User: The target is a V4R domain-containing protein from Alcaligenaceae, possibly just one domain of it, and the binder is an 82-residue minibinder.

Target: MGQTLREKLHWDTQSGQITDADRRYLMLRADVLMGIFRKLEPQAQAQALAAFGQAVRESGGKSAQSYFQSQHNDAPRFLQTMEAYSAELGWGKWAFNQNTPGQWELIVHNSPFAAGFGASEKPVCSAIAGMLSAVGTLIAQAPVSVEETACAAQGCKHCKFVLRTNKASDPP

Starting binder: NDYEGEGYSEEEKEEILKALDDALKMIEAYGLSEDDEELVLWKDSIIEAYRNGWSKKIVMNMIANFREVIDAKYEALLAAAQ

Computed backbone of the complex, before any changes:
């Protein structure tokens, strides 16, 4: 019986802090955050978006690992927790699907990263891809690759990510 | 090499790093390339998990899976040598 993330959060207005144990949070408008990337030249923008994804993978991975472990490494329960927490954090509505062994799909409705960035020819939800990479590595206990194959910033109805494990397999 | 992990006891650090080192020595002993893209990806993923302080159980499981990949590549090498 896990608490919701909202029940875990401590809002201390005297100190101006929002915390969950040793994790410090802040609230920031999505357009302010993603506006940073829009102000960069294309090459610098790509690098910054990649760095954002890497930072989420590393820091979010620490949090995801603790949740996975506390649920006895139960992948279905872990994914349900990630869906619930993403919605509570305002990261959109996540829905995981597994179509085949070793391949997962994530659908994200209302991504704040796409909404905050605005129109783009390329996918922009590197933060979600970074978190999904950590989540996938935990479940597979193996390296994974993540690709955002559709993005709301490109005009799609939602964002879509494909996650594949990099376990050894026979050629087809 | 001098990898720094978070939150482990000294005993846990020693166990993890020895297990990783043993796996890397398998690559050399088998005559496989250290620059093989898949092997590099596995090594880097394990090091990242260790640096991020993932539980010993999870990191050791990743190393065990890595060893299976190394073994499979060696078996493929042996089959190709016929």
């Amino acid at each position: 019986m896990g608490q919701t993330l909202r029940e875990k959060l401590h809002w201390d207005t005297q100190s101006g802090q929002i915390t969950d144990a040793d994790r410090r949070y802040l609230m920031l408008r999505a357009d302010v955050l993603m506006g940073i990337f829009r102000k960069l030249e294309p090459q610098a923008q790509a690098q910054a978006l990649a760095a954002f994804g890497q930072a989420v993978r590393e820091s979010g991975g620490k949090s995801a690992q603790s949740y996975f472990q506390s649920q006895h490494n139960d992948a279905p329960r872990f994914l349900q927790t990630m869906e619930a927490y993403s919605a509570e954090l305002g990261w959109g509505k996540w829905a995981f699907n597994q179509n085949t062994p070793g391949q997962w799909e994530l659908i994200v409705h209302n991504s704040p990263f796409a909404a905050g960035f605005g129109a783009s020819e390329k996918p922009v939800c590197s933060a979600i891809a970074g978190m999904l990479s950590a989540v996938g590595t935990l479940i597979a206990q193996a390296p994974v690759s993540v690709e955002e194959t559709a993005c709301a910033a490109q005009g799609c109805k939602h964002c879509k990510f494909v996650l594949r494990t990099n376990k050894a397999s026979d050629p087809p | 090499n001098d990898y720094e992990g978070e939150g482990y006891s000294e005993e846990e650090k020693e166990e993890i790093l020895k297990a990783l080192d043993d796996a890397l020595k398998m690559i050399e002993a088998y005559g496989l390339s250290e620059d093989d893209e898949e092997l590099v990806l596995w090594k880097d993923s394990i090091i990242e998990a260790y640096r991020n302080g993932w539980s010993k159980k999870i990191v050791m499981n990743m190393i065990a899976n890595f060893r299976e990949v190394i073994d499979a590549k060696y078996e493929a090498l042996l089959a190709a040598a016929q």

Where do they meet?

Model: The site spans two helical stretches of the target, around Arg57 to Phe68 and Thr137 to Leu138, and a loop from Gln141 to Pro143. The binder faces it mainly with its second and third helices and the loop between them. All structures and effects on binding here are computed predictions, not measurements.

User: Starting from this binder, is changing Glu38 to Asp, Leu41 to Phe and Glu48 to Lys likely to hurt the interaction?

Model: Yes, it is predicted to hurt. In the second helix, Asp38 gains a hydrogen bond to the target's Asn166, and Phe41 reaches beyond the target's Pro143 to Val144, Ser145 and Asn166. However, Lys48 gives up a salt bridge to the target's Arg57 and puts a positive charge near it. That may outweigh the gains, though the substitutions are not separated.

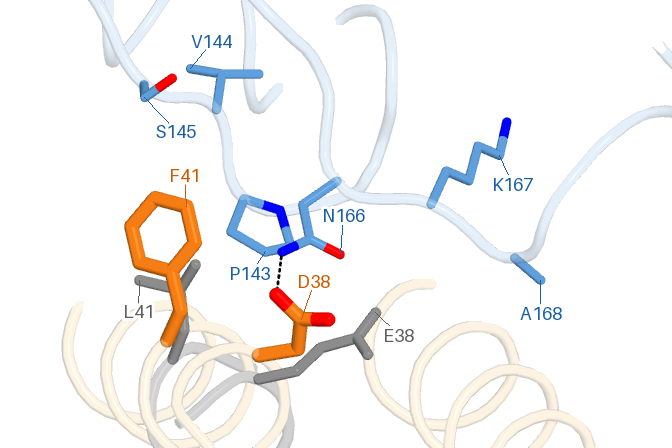
Leu41 to Phe and Glu38 to Asp near the target's Pro143 and Asn166, with old side chains gray, new ones orange and target residues blue. In every panel, a dashed line is a polar contact in that particular model; the description keeps to bonds found in a majority of the models.

User: What does Ser33 to Asp do to affinity?

Model: It leaves predicted affinity about unchanged. Neither side chain at this loop position makes steady contact with the target. Elsewhere, the binder's Ser55 loses a backbone hydrogen bond to the target's Gln65, at no evident cost.

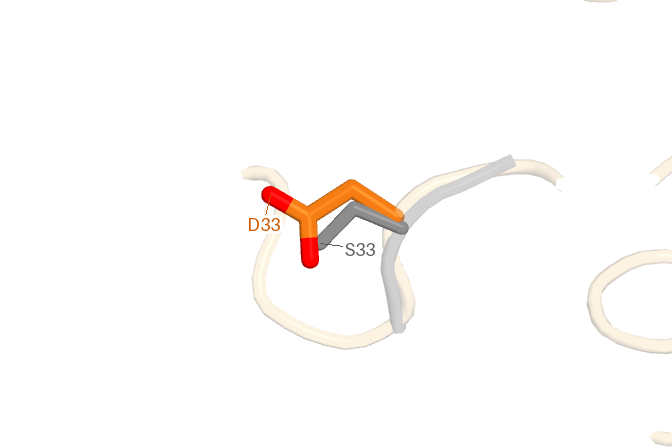
Ser33 to Asp, with no target residue close enough to draw.

User: Is Trp54 to Asn better, worse or the same?

Model: Worse, by prediction. From the loop between the helices, tryptophan rests against the target's Gln65, Thr137 and Leu138, while asparagine reaches only Gln65. The binder's Met62 picks up Thr137, but the patch seems to need the large ring.

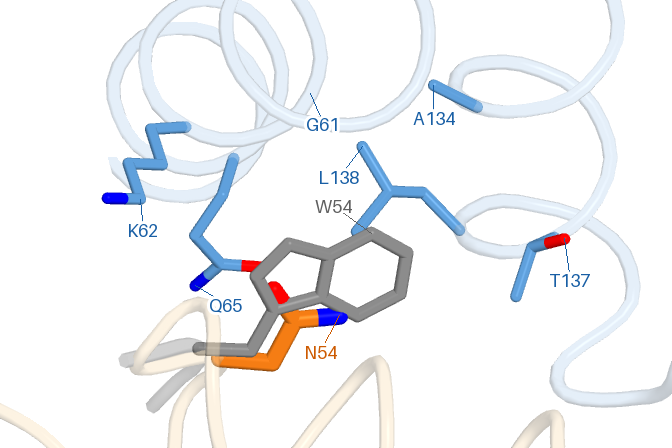
Trp54 to Asn beside the target's Gln65, Thr137 and Leu138.

User: Do Leu41 to His, Ser45 to Phe and Trp54 to Leu make a better binder?

Model: No, a far poorer one is predicted. The original residues 41 and 45 lie against the target's Pro143, and Trp54 covers its Thr137 and Leu138. The variant cannot be placed reliably, so its contacts are unknown. Crowding at the proline or losing the tryptophan could contribute.

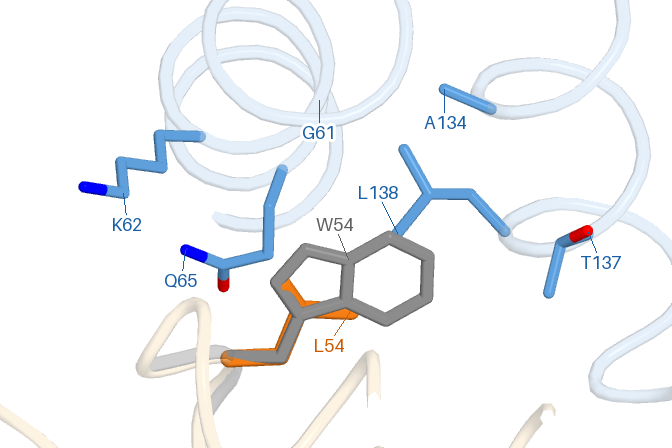
Trp54 to Leu, laid onto the earlier design's pose, near the target's Gln65, Thr137 and Leu138.

User: Tag Leu41 to Phe, Ser45 to Ala and Glu48 to Gln as better, worse or a tie.

Model: A predicted tie. Phe41 again spreads along the target's strand, and Ala45 keeps the contact with its Pro143. Gln48 leaves the target's Arg57 to lie against Glu58, removing both a salt bridge and a repulsion between acids, which may cancel. Evidently Phe41 can be accommodated.

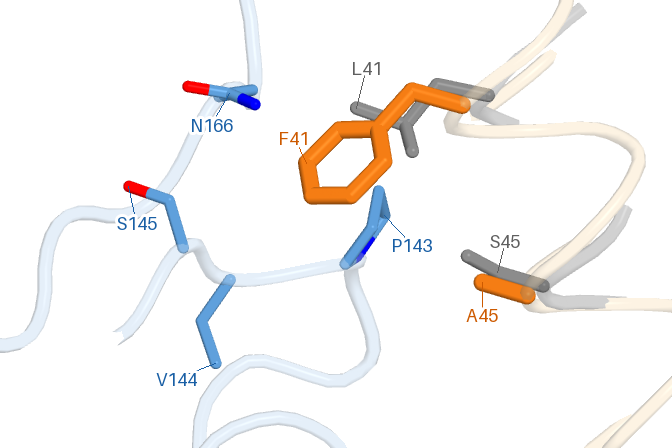
Leu41 to Phe and Ser45 to Ala by the target's Pro143, Val144, Ser145 and Asn166.

User: Are Leu41 to Asp, Ser55 to Asn and Ile58 to Gln likely to hurt?

Model: Yes, severely, in the prediction, and no dependable pose emerges. Leu41 sits on the target's Pro143, and Ile58, in the third helix, on its Gln65 and Phe68. Making both greasy side chains polar plausibly undoes that packing. The effect at 55, whose serine has a backbone hydrogen bond to Gln65, cannot be separated.

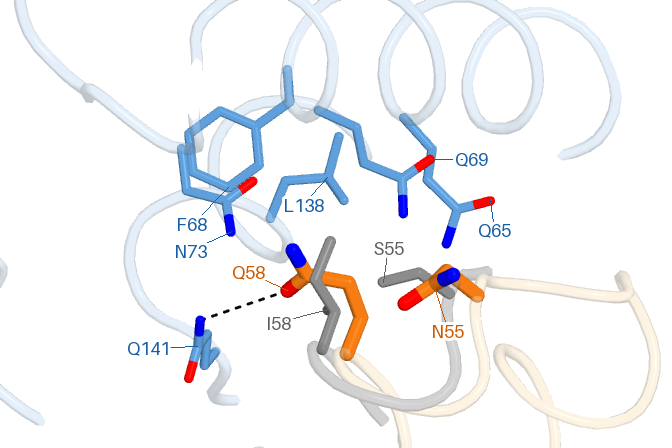
Ile58 to Gln and Ser55 to Asn near the target's Gln65, Phe68 and Gln69.

User: What does Asn65 to His do to affinity?

Model: It lowers predicted affinity. This third-helix asparagine hydrogen-bonds to the backbone of the target's Gln141, whereas histidine only leans against that residue. The lost bond is the likely cause, despite a new contact between the binder's Trp42 and the target's Lys167.

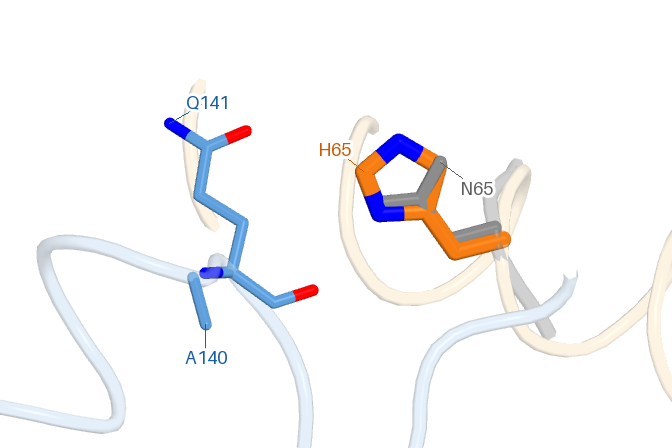
Asn65 to His beside the target's Ala140 and Gln141.

User: How does Glu38 to Met compare with the best design so far?

Model: About the same, as modelled. Methionine settles against the target's Asn166, which glutamate only grazes, while the binder's Glu48 loses some packing with the target's Arg57. Extra nonpolar contact here seems to buy little.

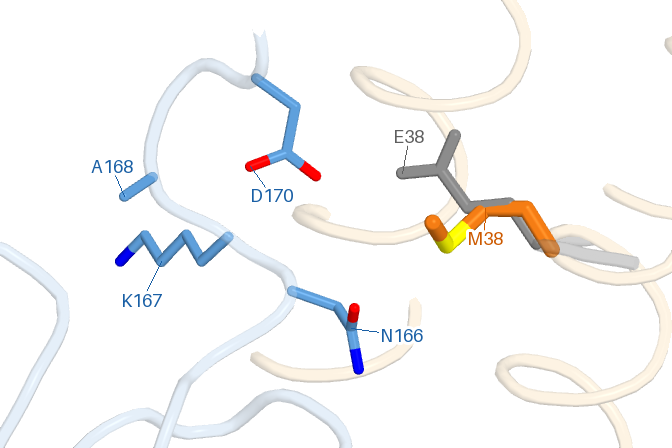
Glu38 to Met near the target's Asn166, Lys167 and Ala168.

User: Is the version with Ser55 to Leu, Lys57 to Leu and Asn61 to Tyr a better binder?

Model: No, it is predicted to be much poorer, with no trustworthy placement. Originally Ser55 bonds to the target's Gln65, Lys57 brushes its Asn73, and Asn61 bonds to its Gln141. Greasier replacements may suit these polar partners badly, but no single substitution can be blamed.

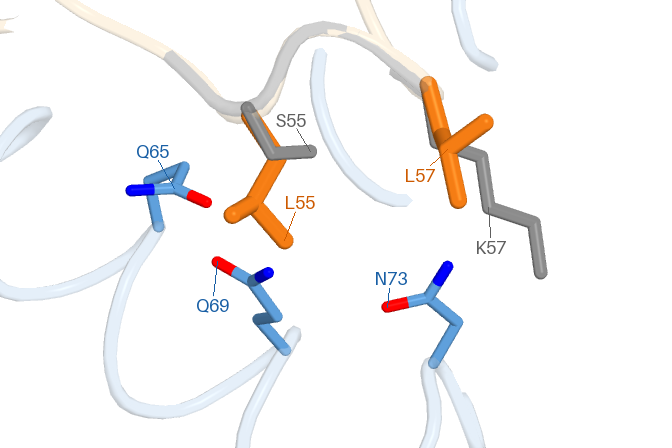
Ser55 to Leu and Lys57 to Leu, laid onto the earlier design's pose, near the target's Gln65, Gln69 and Asn73.

User: Better, worse or a tie for Asn65 to Thr?

Model: Far worse, by prediction, and the binding pose becomes uncertain. Threonine is short and branched, and probably cannot reproduce asparagine's bond to the backbone of the target's Gln141. Together with the histidine result, this suggests a need for precise geometry.

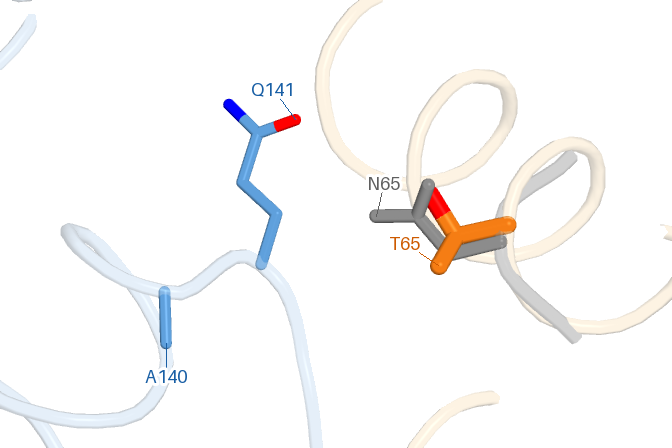
Asn65 to Thr beside the target's Ala140 and Gln141.

User: Would Glu6 to Ile, Ser45 to Ala and Asn61 to Asp hurt the interaction?

Model: No, it is expected to stay about the same. Ile6, in a loop, loses the salt bridge to the target's Lys62, and Asp61 loses the hydrogen bond to its Gln141. Ala45 still meets the target's Pro143, and the binder's Met62 gains contact with Thr137 on the target. Both lost links appear dispensable in this combination.

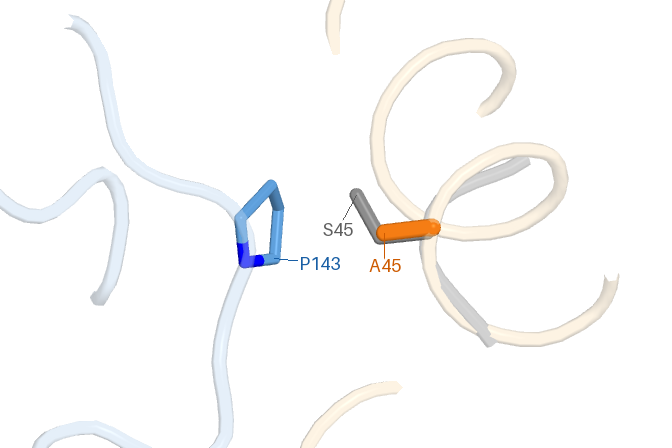
Ser45 to Ala against the target's Pro143.

User: What do Leu41 to Gln, Glu48 to Asp and Trp54 to Thr do to affinity?

Model: They lower it in the prediction. Gln41 trades packing on the target's Pro143 for a hydrogen bond to its Asn166, and Asp48 keeps the salt bridge to its Arg57. Thr54 only skims the target's Gln65 and Leu138. Since replacing Trp54 alone also scores worse, that loss is a plausible contributor. The starting binder remains the best design so far.

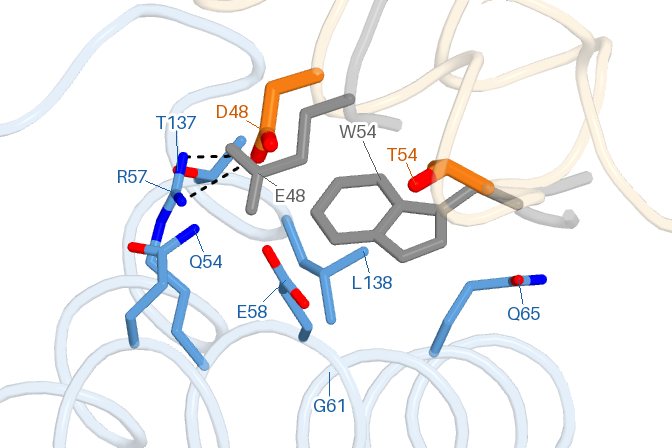
Trp54 to Thr and Glu48 to Asp near the target's Arg57, Glu58, Gln65 and Leu138.

User: Is the variant with Leu41 to Met, Ser55 to Asn and Val69 to Met better, worse or the same?

Model: Better, as computed, and all three substitutions carry forward. Met41 stays on the target's Pro143. Asn55 keeps the backbone bond to its Gln65 and adds contact with its Gln69, while the binder's Ile58 gains the target's Leu138. In the third helix, neither Val69 nor Met69 has a steady partner. Broader packing may explain the gain, but the credit is shared. Asn55 also appears in an earlier, much poorer variant, which points suspicion at its companions there.

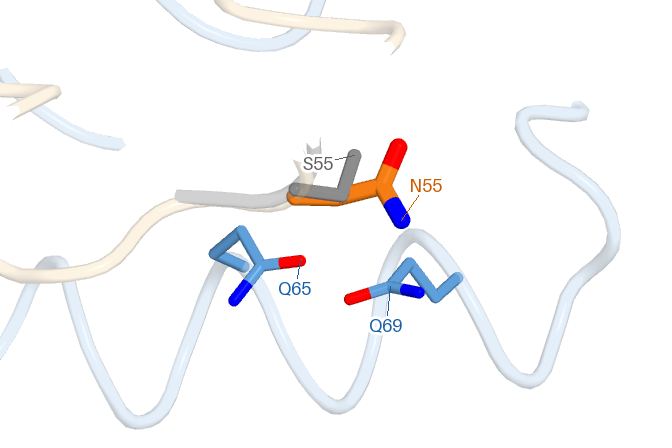
Ser55 to Asn beside the target's Gln65 and Gln69.

User: Does Met41 to Thr make a better binder than the best design so far?

Model: No, they are predicted to be on par, so Met41 stays. Threonine also touches the target's Pro143, suggesting that a small side chain can suffice. The binder's Ile58 loses the target's Phe68 without apparent penalty.

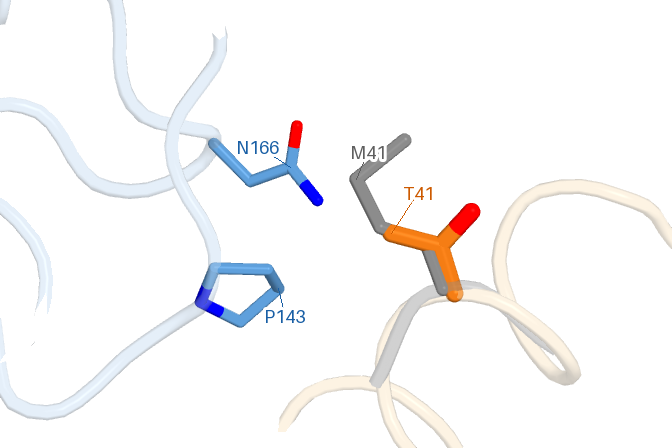
Met41 to Thr near the target's Pro143 and Asn166.

User: Which tag fits Trp42 to His: better, worse or tie?

Model: Better, by a large predicted margin, so it is kept. This second-helix tryptophan lies against the target's Ala142, Pro143 and Lys167. Histidine retains Pro143 and adds a hydrogen bond to the backbone of the target's Asn166. A compact ring that both packs and bonds seems to fit these loops better, even though the binder's Ile58 slips off the target's Phe68 and Leu138.

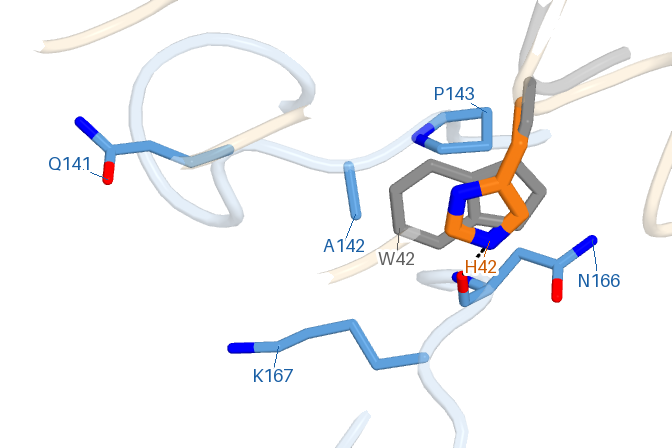
Trp42 to His among the target's Ala142, Pro143, Asn166 and Lys167.

User: Is Asp35 to Lys likely to hurt?

Model: No, predicted binding is much the same, and Asp35 stays. Neither residue at this loop position engages the target steadily, which probably explains why reversing the charge matters so little.

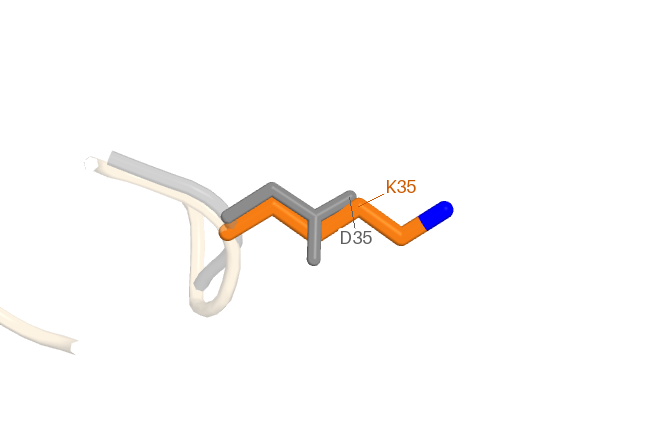
Asp35 to Lys, with no target residue close enough to draw.

User: What do Ser9 to Thr, Glu38 to Gln and Glu48 to Tyr do to affinity?

Model: They raise predicted affinity, and all three are kept. Loop residue 9 stays clear of the target, while Gln38 gains a hydrogen bond to the target's Asn166. Tyr48 gives up the salt bridge but still lies along the target's Arg57 and Glu58, bonds to the Arg57 backbone and removes the repulsion with Glu58. The binder's Ile58 and Met62 also pick up the target's Phe68 and Thr137, respectively. Keeping the packing while shedding the charge may help, but no substitution is isolated.

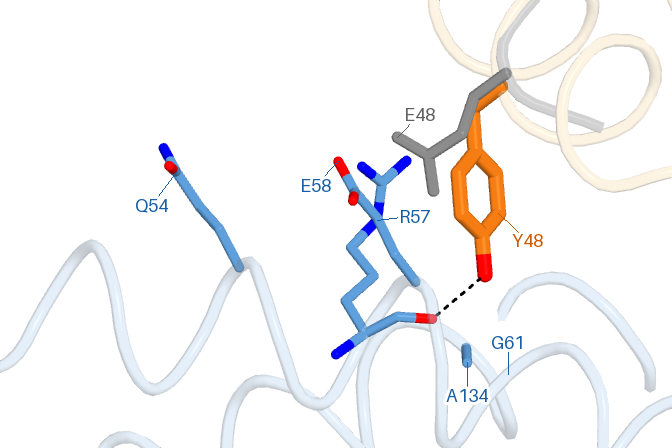
Glu48 to Tyr beside the target's Arg57 and Glu58.

User: Which design is best overall?

Model: That latest one, with a confidently modelled interface and far better predicted binding than the start. It carries Thr9, Gln38, Met41, His42, Tyr48, Asn55 and Met69, the last now resting on the target's Lys167 and Ala168.

Final binder: NDYEGEGYTEEEKEEILKALDDALKMIEAYGLSEDDEQLVMHKDSIIYAYRNGWNKKIVMNMIANFREMIDAKYEALLAAAQ

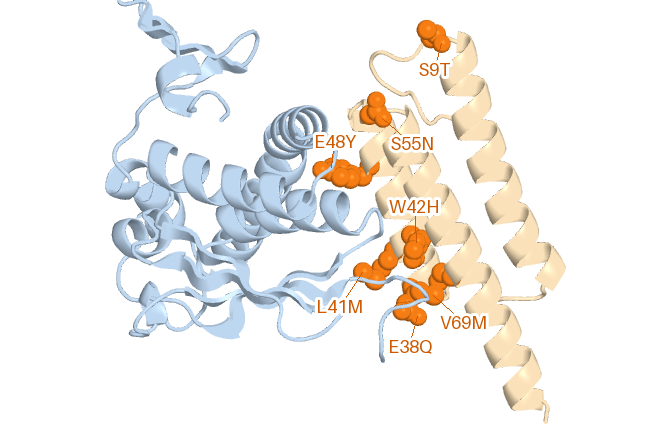
The final complex, with the target pale blue, the binder pale orange and side chains that differ from the start as orange spheres.

User: What does this target want from a binder?

Model: The predictions favor a large aromatic ring at binder position 54, covering the target's Gln65, Thr137 and Leu138, and hydrogen bonds to the target's backbone, from His42 to Asn166 and from Asn65 to Gln141. Single substitutions support all three.

Around the target's Pro143, they favor a side chain with some nonpolar surface at binder position 41, such as methionine, leucine or threonine, and a small one at 45. With less certainty, because they come from combined changes, they favor Gln38, Tyr48, Asn55 and keeping the hydrophobic Ile58. Binder positions 33 and 35 appear indifferent to the changes tried.

The predictions argue against shrinking the binder's Trp54 or replacing its Asn65. Also suspect, though seen only in combinations, are aspartate, glutamine or histidine at 41, bulk at 45, greasier residues across 55, 57 and 61, and a positive charge at 48 facing the target's Arg57.